The target was an Fe-S metabolism associated domain-containing protein from Pseudidiomarina.

Target sequence: MGGREQRMRFLVQQAATLPTFSAVERDMAQEVFGCEARVWLLLNLRPDDTAEDSIEVRFDSESRVVKGLLALIQQAVDGASAQQVADYDLDAHLAALGLTDFVSSSRRNGLRAAVTLLKESAARPG

Starting nanobody, numbered sequentially along the chain: QVQLVESGGGLVQAEGSLRLSCLVSGDVFDLYPMGWYRQAPGKQREFVARILPLGSTAYADSVRGRFTISKDNSKKTLYLQMGSLQPEDTAVYYCRLGATNGYWGQGTQVTVSS

Folding the sequences together gives this model.
Amino acid sequence: MGGREQRMRFLVQQAATLPTFSAVERDMAQEVFGCEARVWLLLNLRPDDTAEDSIEVRFDSESRVVKGLLALIQQAVDGASAQQVADYDLDAHLAALGLTDFVSSSRRNGLRAAVTLLKESAARPG
Amino acid sequence: QVQLVESGGGLVQAEGSLRLSCLVSGDVFDLYPMGWYRQAPGKQREFVARILPLGSTAYADSVRGRFTISKDNSKKTLYLQMGSLQPEDTAVYYCRLGATNGYWGQGTQVTVSS
């Protein structure tokens, strides 16, 4: 991962991969509290017919930067099992992407809140 | 653009072994889950194994202990080591990158004779 401008451009590109939730989807979604920007999570514990216990994970946010960071989280865990979600390590992931020092402490706390909600939701039946 | 090129399929006797490979083009290898799925004639495509970017793995119960998923980031290659193969493992095996809007390979045939 290159300099600050290159990292910002990368995040904007990642944000573009996430469709904006419709009004109906936002009404069905869980909102993450503790974030400066609004963040939504939609989770489906049985998204398809492959006989796989997997979790469809979808995020949205009003902030393009936050949405880009959420896209990286979504990319890494969408389709994972509940156990794989439980084991997900946000700090390790940001380090592997070279984003540890790029993300402000307030944004990191917001991302931790989003990951906490994801893990709680993935652990509950149905 | 992303392309997935599978190899390593073939005919093998029961209790035999095969190693499947999936070469990924593009700079997306480290960003998405990767996995193997299989489809036997007349059946739905089913999950076999998945590896996350940070290395966490999951397996279908039917293959746990016999199959091992792994990847080599430097070669941008996903592997499936298949051991103790049985006729019920006969299928077309597909490589997948991502999930909801993921990519599929064209598949490689694995045939296990009794």
């Amino acid at each position: 991962m290159g300099g600050r401008e290159q990292r910002m451009r990368f995040l904007v590109q990642q944000a573009a991969t996430l469709p904006t939730f419709s009004a109906v989807e936002r009404d069905m979604a869980q909102e993450v509290f503790g974030c400066e920007a609004r963040v939504w999570l939609l989770l489906n514990l049985r998204p398809d017919d492959t006989a796989e216990d997997s979790i469809e994970v979808r995020f949205d946010s009003e902030s393009r930067v936050v949405k880009g960071l959420l896209a990286l989280i979504q990319q890494a865990v969408d389709g994972a099992s509940a156990q794989q979600v439980a084991d997900y390590d946000l700090d390790a992931h940001l380090a592997a992407l070279g984003l540890t020092d790029f993300v402000s402490s307030s944004r990191r706390n917001g991302l931790r809140a989003a990951v906490t909600l994801l893990k709680e939701s993935a652990a509950r039946p149905g | 653009q992303v392309q997935l090129v599978e190899s390593g399929g073939g005919l093998v006797q029961a209790e035999g072994s095969l190693r499947l490979s999936c070469l990924v083009s593009g700079d997306v290898f480290d960003l998405y889950p990767m996995g193997w799925y299989r489809q036997a004639p007349g059946k739905q495509r089913e999950f076999v194994a998945r590896i996350l970017p940070l290395g966490s793995t999951a397996y279908a119960d039917s293959v746990r202990g016999r199959f091992t998923i792994s990847k080599d980031n430097s070669k941008k290659t996903l592997y499936l080591q298949m051991g103790s193969l049985q006729p019920e493992d006969t299928a077309v095996y597909y490589c997948r990158l991502g999930a909801t809007n993921g990519y599929w390979g064209q598949g490689t045939q694995v045939t296990v004779s009794s």

All structures and outcomes here came from computed predictions, not from measurements.

As far as predicted binding went, P53L in CDR2 was detrimental. The proline had rested against target A76, whereas leucine lost that contact and only grazed target H93.

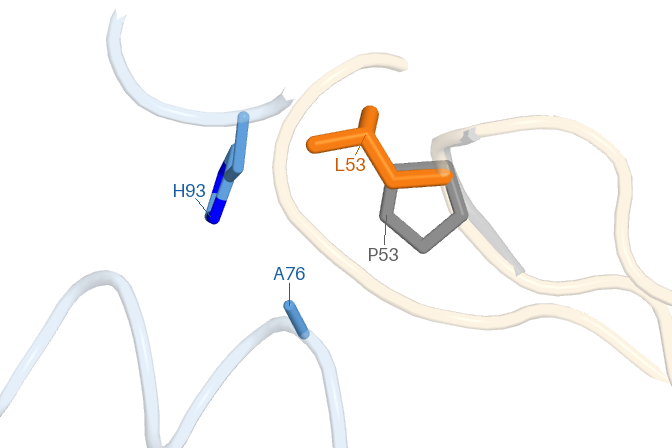
P53L with target A76 and H93, showing the old side chain in gray, the new one in orange and target residues in blue. Throughout, dashed lines are the polar contacts of just the one model drawn; the text counts only contacts that most of the models share.

Upon L52D in CDR2, the complex was predicted to form far less readily. Leucine had packed against target A80 and Q84, and the mutant could not be placed reliably on the target. Burying a carboxylate where a nonpolar side chain had sat was probably costly.

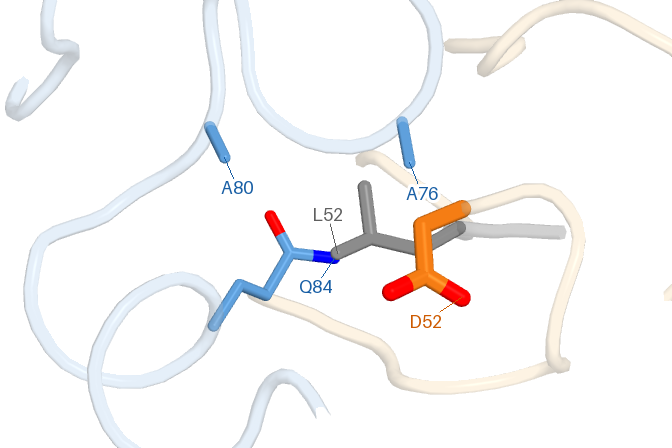
L52D with target A76, A80 and Q84.

If tested, the CDR3 mutant N101G was expected to come out about level with the starting design. Neither residue made a lasting contact with the target, and the mutation was not kept.

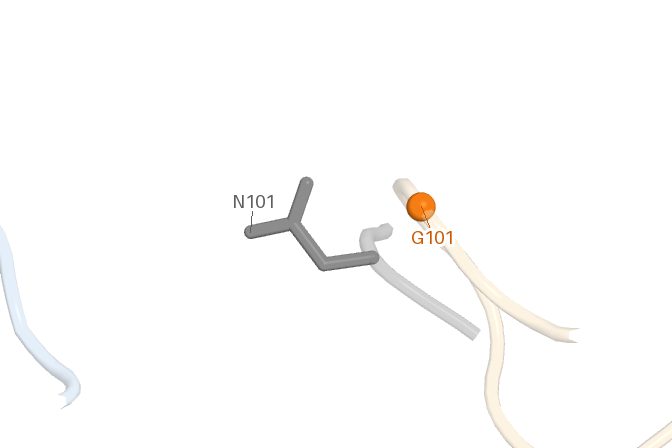
N101G, with no target residue near enough to draw.

For modelled binding, L54K in CDR2 was strongly detrimental. Leucine had lain against H93 on a target helix, but with lysine no dependable binding arrangement emerged. That surface may suit a nonpolar partner better than a flexible, charged one.

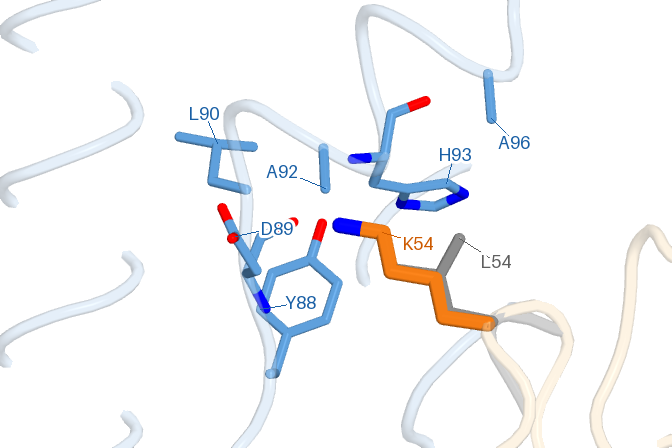
L54K laid onto the earlier design's pose, near target D89, A92, H93 and A96.

With L52I/T100I, in CDR2 and CDR3, the complex was predicted to form less readily. I52 kept target Q84 but lost A80. T100 had hydrogen-bonded to target D78 through both backbone and side chain, while I100 leaned on target R46 instead. New contacts from binder R50, L54 and S56 did not compensate, and neither mutation could be blamed separately.

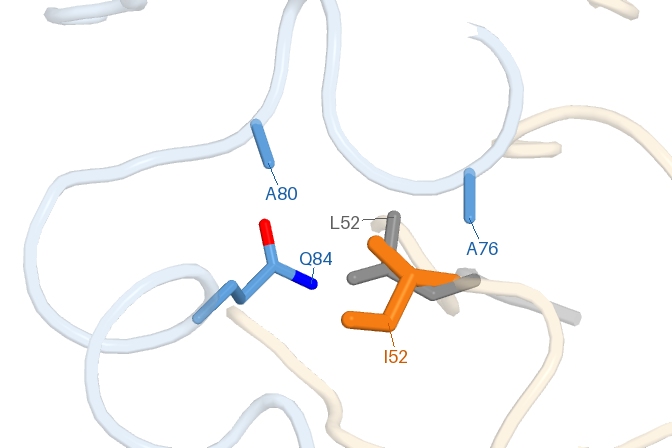
L52I with target A76, A80 and Q84.

The CDR1 mutant D30G/L31V was expected to come out ahead of the start, and became the best design so far. L31 had only brushed target Q75 and A76, whereas valine settled against Q75. Position 30 had no steady contact before or after. The new packing may have helped, but the two mutations' effects were not separated.

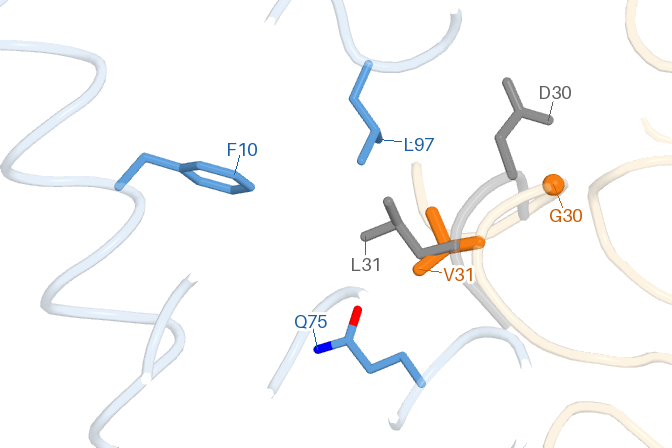
D30G/L31V with target F10, Q75 and L97.

In terms of predicted binding, P33Y in CDR1 was highly detrimental. Proline had sat against target A76, and the mutant had no trustworthy placement. The aromatic ring was probably too bulky for the space.

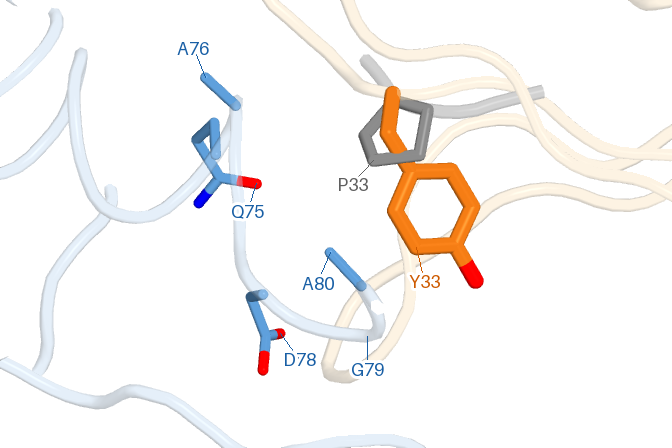
P33Y with target Q75, A76, D78, G79 and A80.

Upon P33I, the modelled complex formed more readily, and the mutation was carried forward. In place of proline's contact with target A76, isoleucine packed against target G79 and A80 and made a backbone-to-backbone hydrogen bond with target Q75. Proline has no amide hydrogen to donate, so gaining one plausibly mattered. Among other shifts, binder R50 lost its salt bridge to target E52.

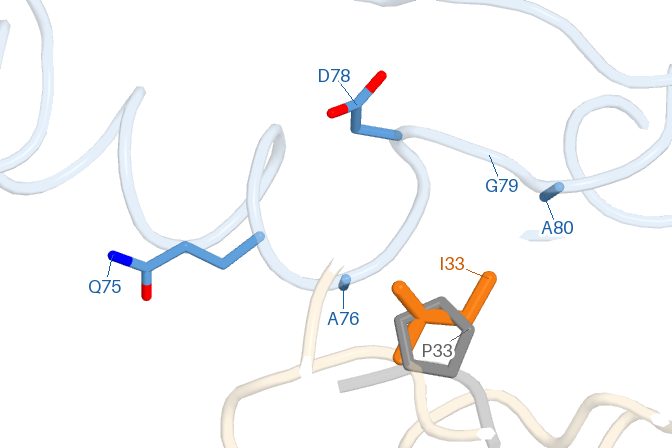
P33I with target Q75, A76, G79 and A80.

P53I was expected to fall far behind the best design so far. Isoleucine traded proline's contact with target A76 for one with H93. As with leucine, reaching H93 seemed a poor substitute for the proline ring's compact fit or its shaping of CDR2.

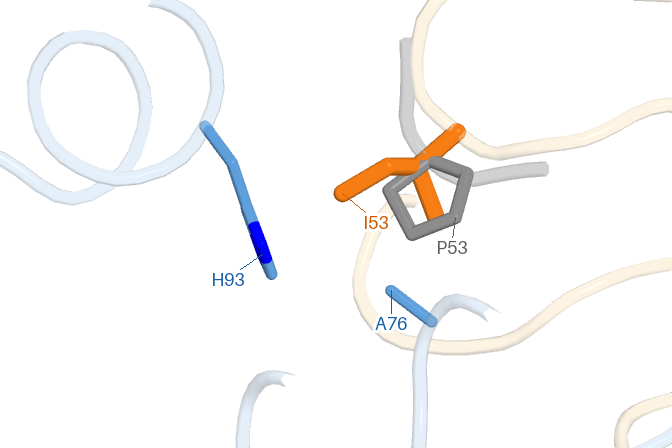
P53I with target A76 and H93.

As far as computed binding went, Y32K in CDR1 was detrimental. Tyrosine had both packed against target Q75 and hydrogen-bonded to it, while lysine kept only the packing. Binder R50 and S56 also lost contacts, and new ones from framework Y37 to target T50 and E52 did not make up the difference.

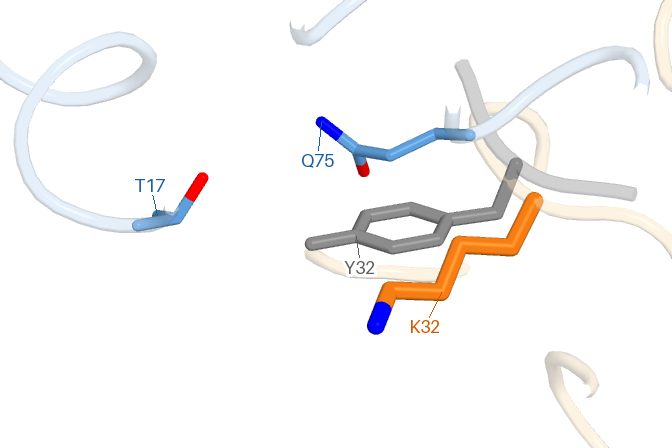
Y32K with target T17 and Q75.

Upon Y32H, the complex was predicted to form much less readily. Histidine also stayed against target Q75 without the hydrogen bond, and binder V31 lost its hold on Q75. A smaller aromatic ring apparently could not match tyrosine's reach and bonding geometry.

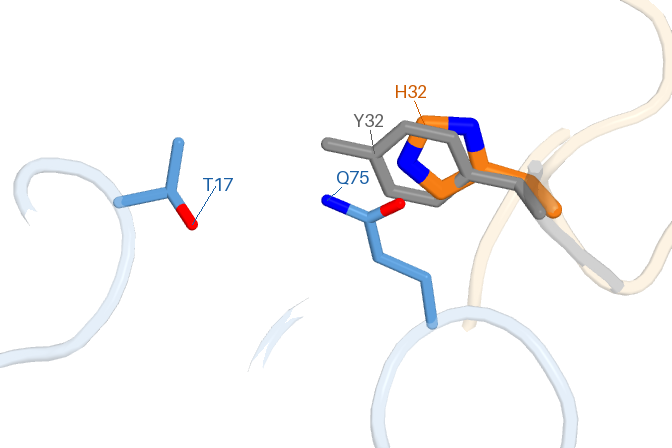
Y32H with target T17 and Q75.

If tested, R50N in CDR2 was expected to come out ahead, and it joined the best design so far. Arginine had hydrogen-bonded to the backbone of target G79 and lain against G79 and Q84. Asparagine hydrogen-bonded to Q84 instead, while binder S56 lost its side-chain bond there and binder I33 gained target A76. With the salt bridge already gone, a short, neutral amide may have fitted better.

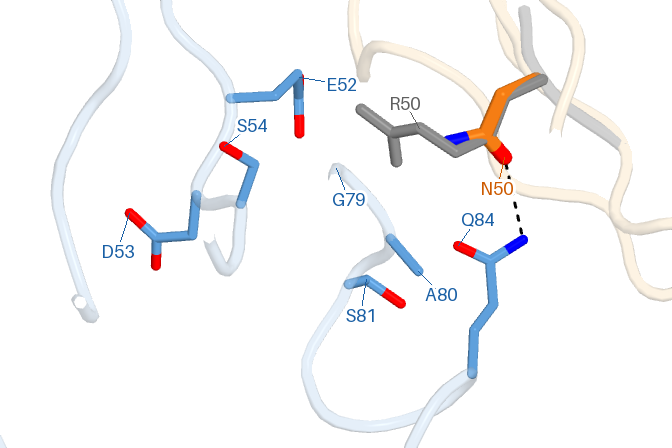
R50N with target E52, G79, A80 and Q84.

For predicted binding, the double reversion V31L/I33P was severely detrimental. Both CDR1 residues now only skimmed the target around Q75 and A76. The backbone bond from position 33 to target Q75 vanished, as did a bond from binder T100 to target E56. This fitted proline's missing amide hydrogen, though the pair did not isolate it.

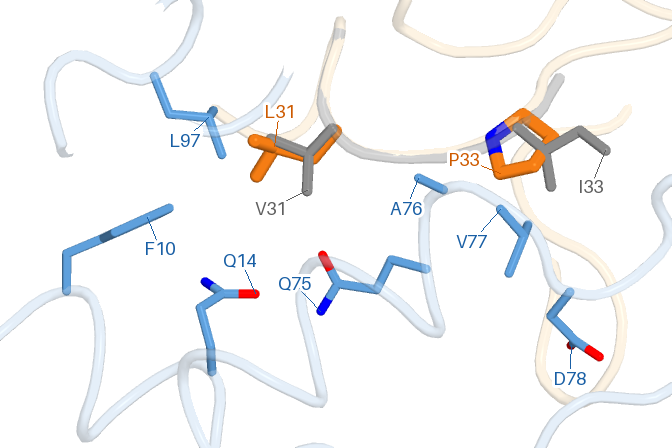
V31L/I33P with target F10, Q75, A76 and D78.

With I33L, the modelled complex formed about as readily, and isoleucine stayed. Leucine preserved the backbone bond to target Q75 and the contact with A80, touching G79 instead of A76. Where the side chain branched seemed to matter little.

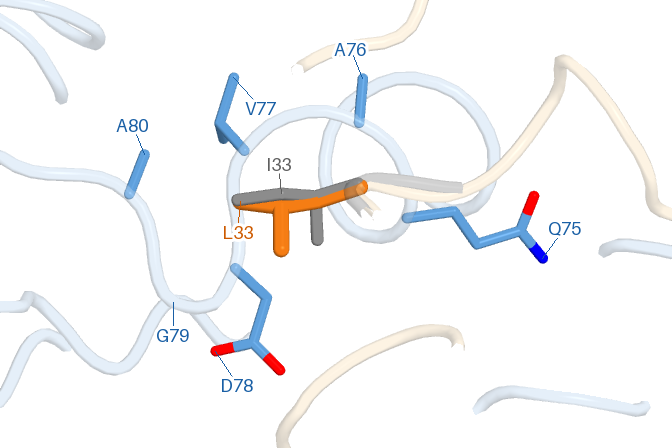
I33L with target Q75, A76, G79 and A80.

V31L/P53K was expected to finish far behind the best design so far. L31 made only glancing contacts, and lysine left target A76 for H93 and L97. Binder I33 also lost target A76, and binder S56 its backbone bond to target Q84. The earlier replacements of P53 made lysine the likelier cause.

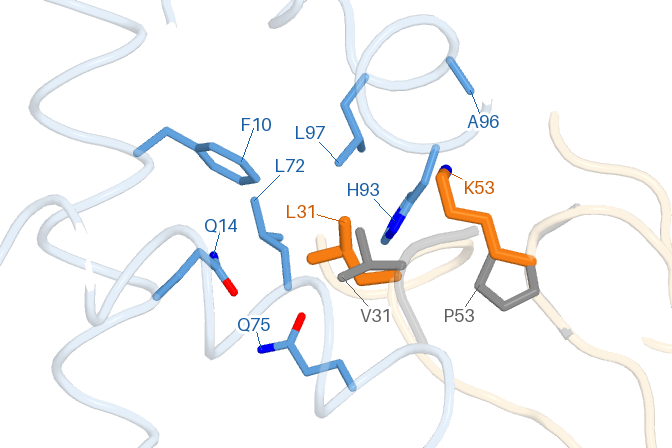
V31L/P53K with target F10, Q75, H93 and L97.

As far as predicted binding went, V31L alone was beneficial, and it was kept. Valine had rested on target Q75, whereas the longer leucine reached target F10, a suitable hydrophobic partner, although binder I33 lost target A76. This pointed to I33P and P53K as the harmful mutations in their pairs. The starting L31 had not packed against F10, so its value probably depended on the surrounding mutations.

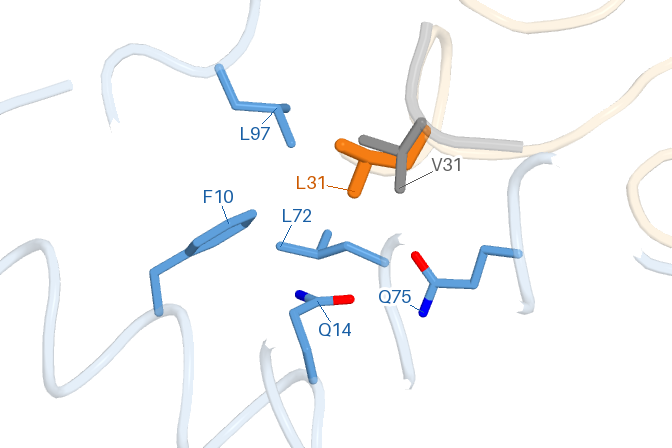
V31L with target F10, Q14, L72, Q75 and L97.

Upon I33N, the complex was predicted to form about as readily, and isoleucine was again retained. Asparagine kept the backbone bond to target Q75 and exchanged packing against G79 and A80 for a hydrogen bond to the backbone of target D78. The shared backbone bond appeared to matter more than hydrophobicity.

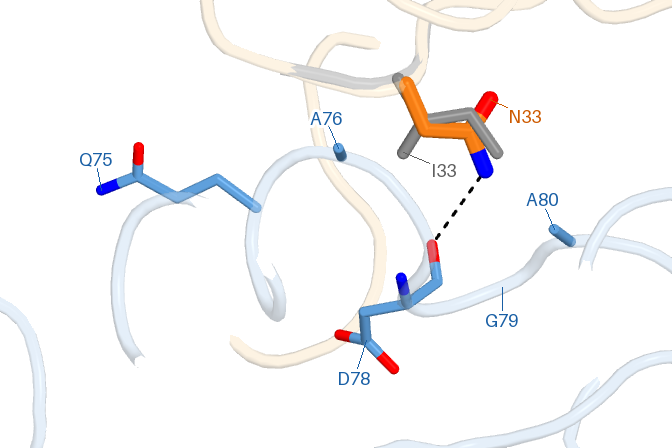
I33N with target Q75, D78, G79 and A80.

The best design overall was D30G/P33I/R50N, with position 31 back at leucine. Its interface was modelled with confidence, and it was predicted to bind far better than the start.

Final sequence: QVQLVESGGGLVQAEGSLRLSCLVSGDVFGLYIMGWYRQAPGKQREFVANILPLGSTAYADSVRGRFTISKDNSKKTLYLQMGSLQPEDTAVYYCRLGATNGYWGQGTQVTVSS

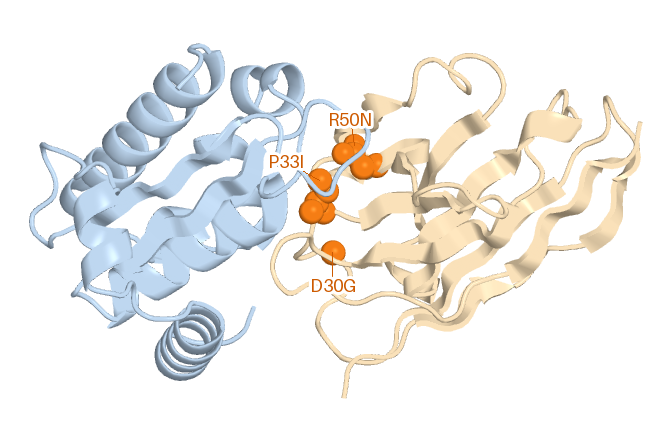
The final complex, with the target pale blue, the binder pale orange and side chains that differ from the start as orange spheres.

The predictions favored a binder that gripped the target from Q75 to Q84 with hydrogen bonds and flanked them with nonpolar packing. In CDR1, that meant L31 against target F10, Y32 bonded to target Q75, and a medium-sized residue at 33 (isoleucine, leucine or asparagine) whose backbone could also bond to Q75. In CDR2, it meant N50 and the S56 backbone bonded to target Q84, L52 on target A80 and Q84, P53 on target A76, and L54 on target A92 and H93. In CDR3, A99 lay against target D78 and T100 bonded to target E56 and D78, though neither was mutated alone. The predictions disfavored aspartate at binder position 52, lysine at 54, proline or tyrosine at 33, lysine or histidine at 32, and every replacement tried for P53.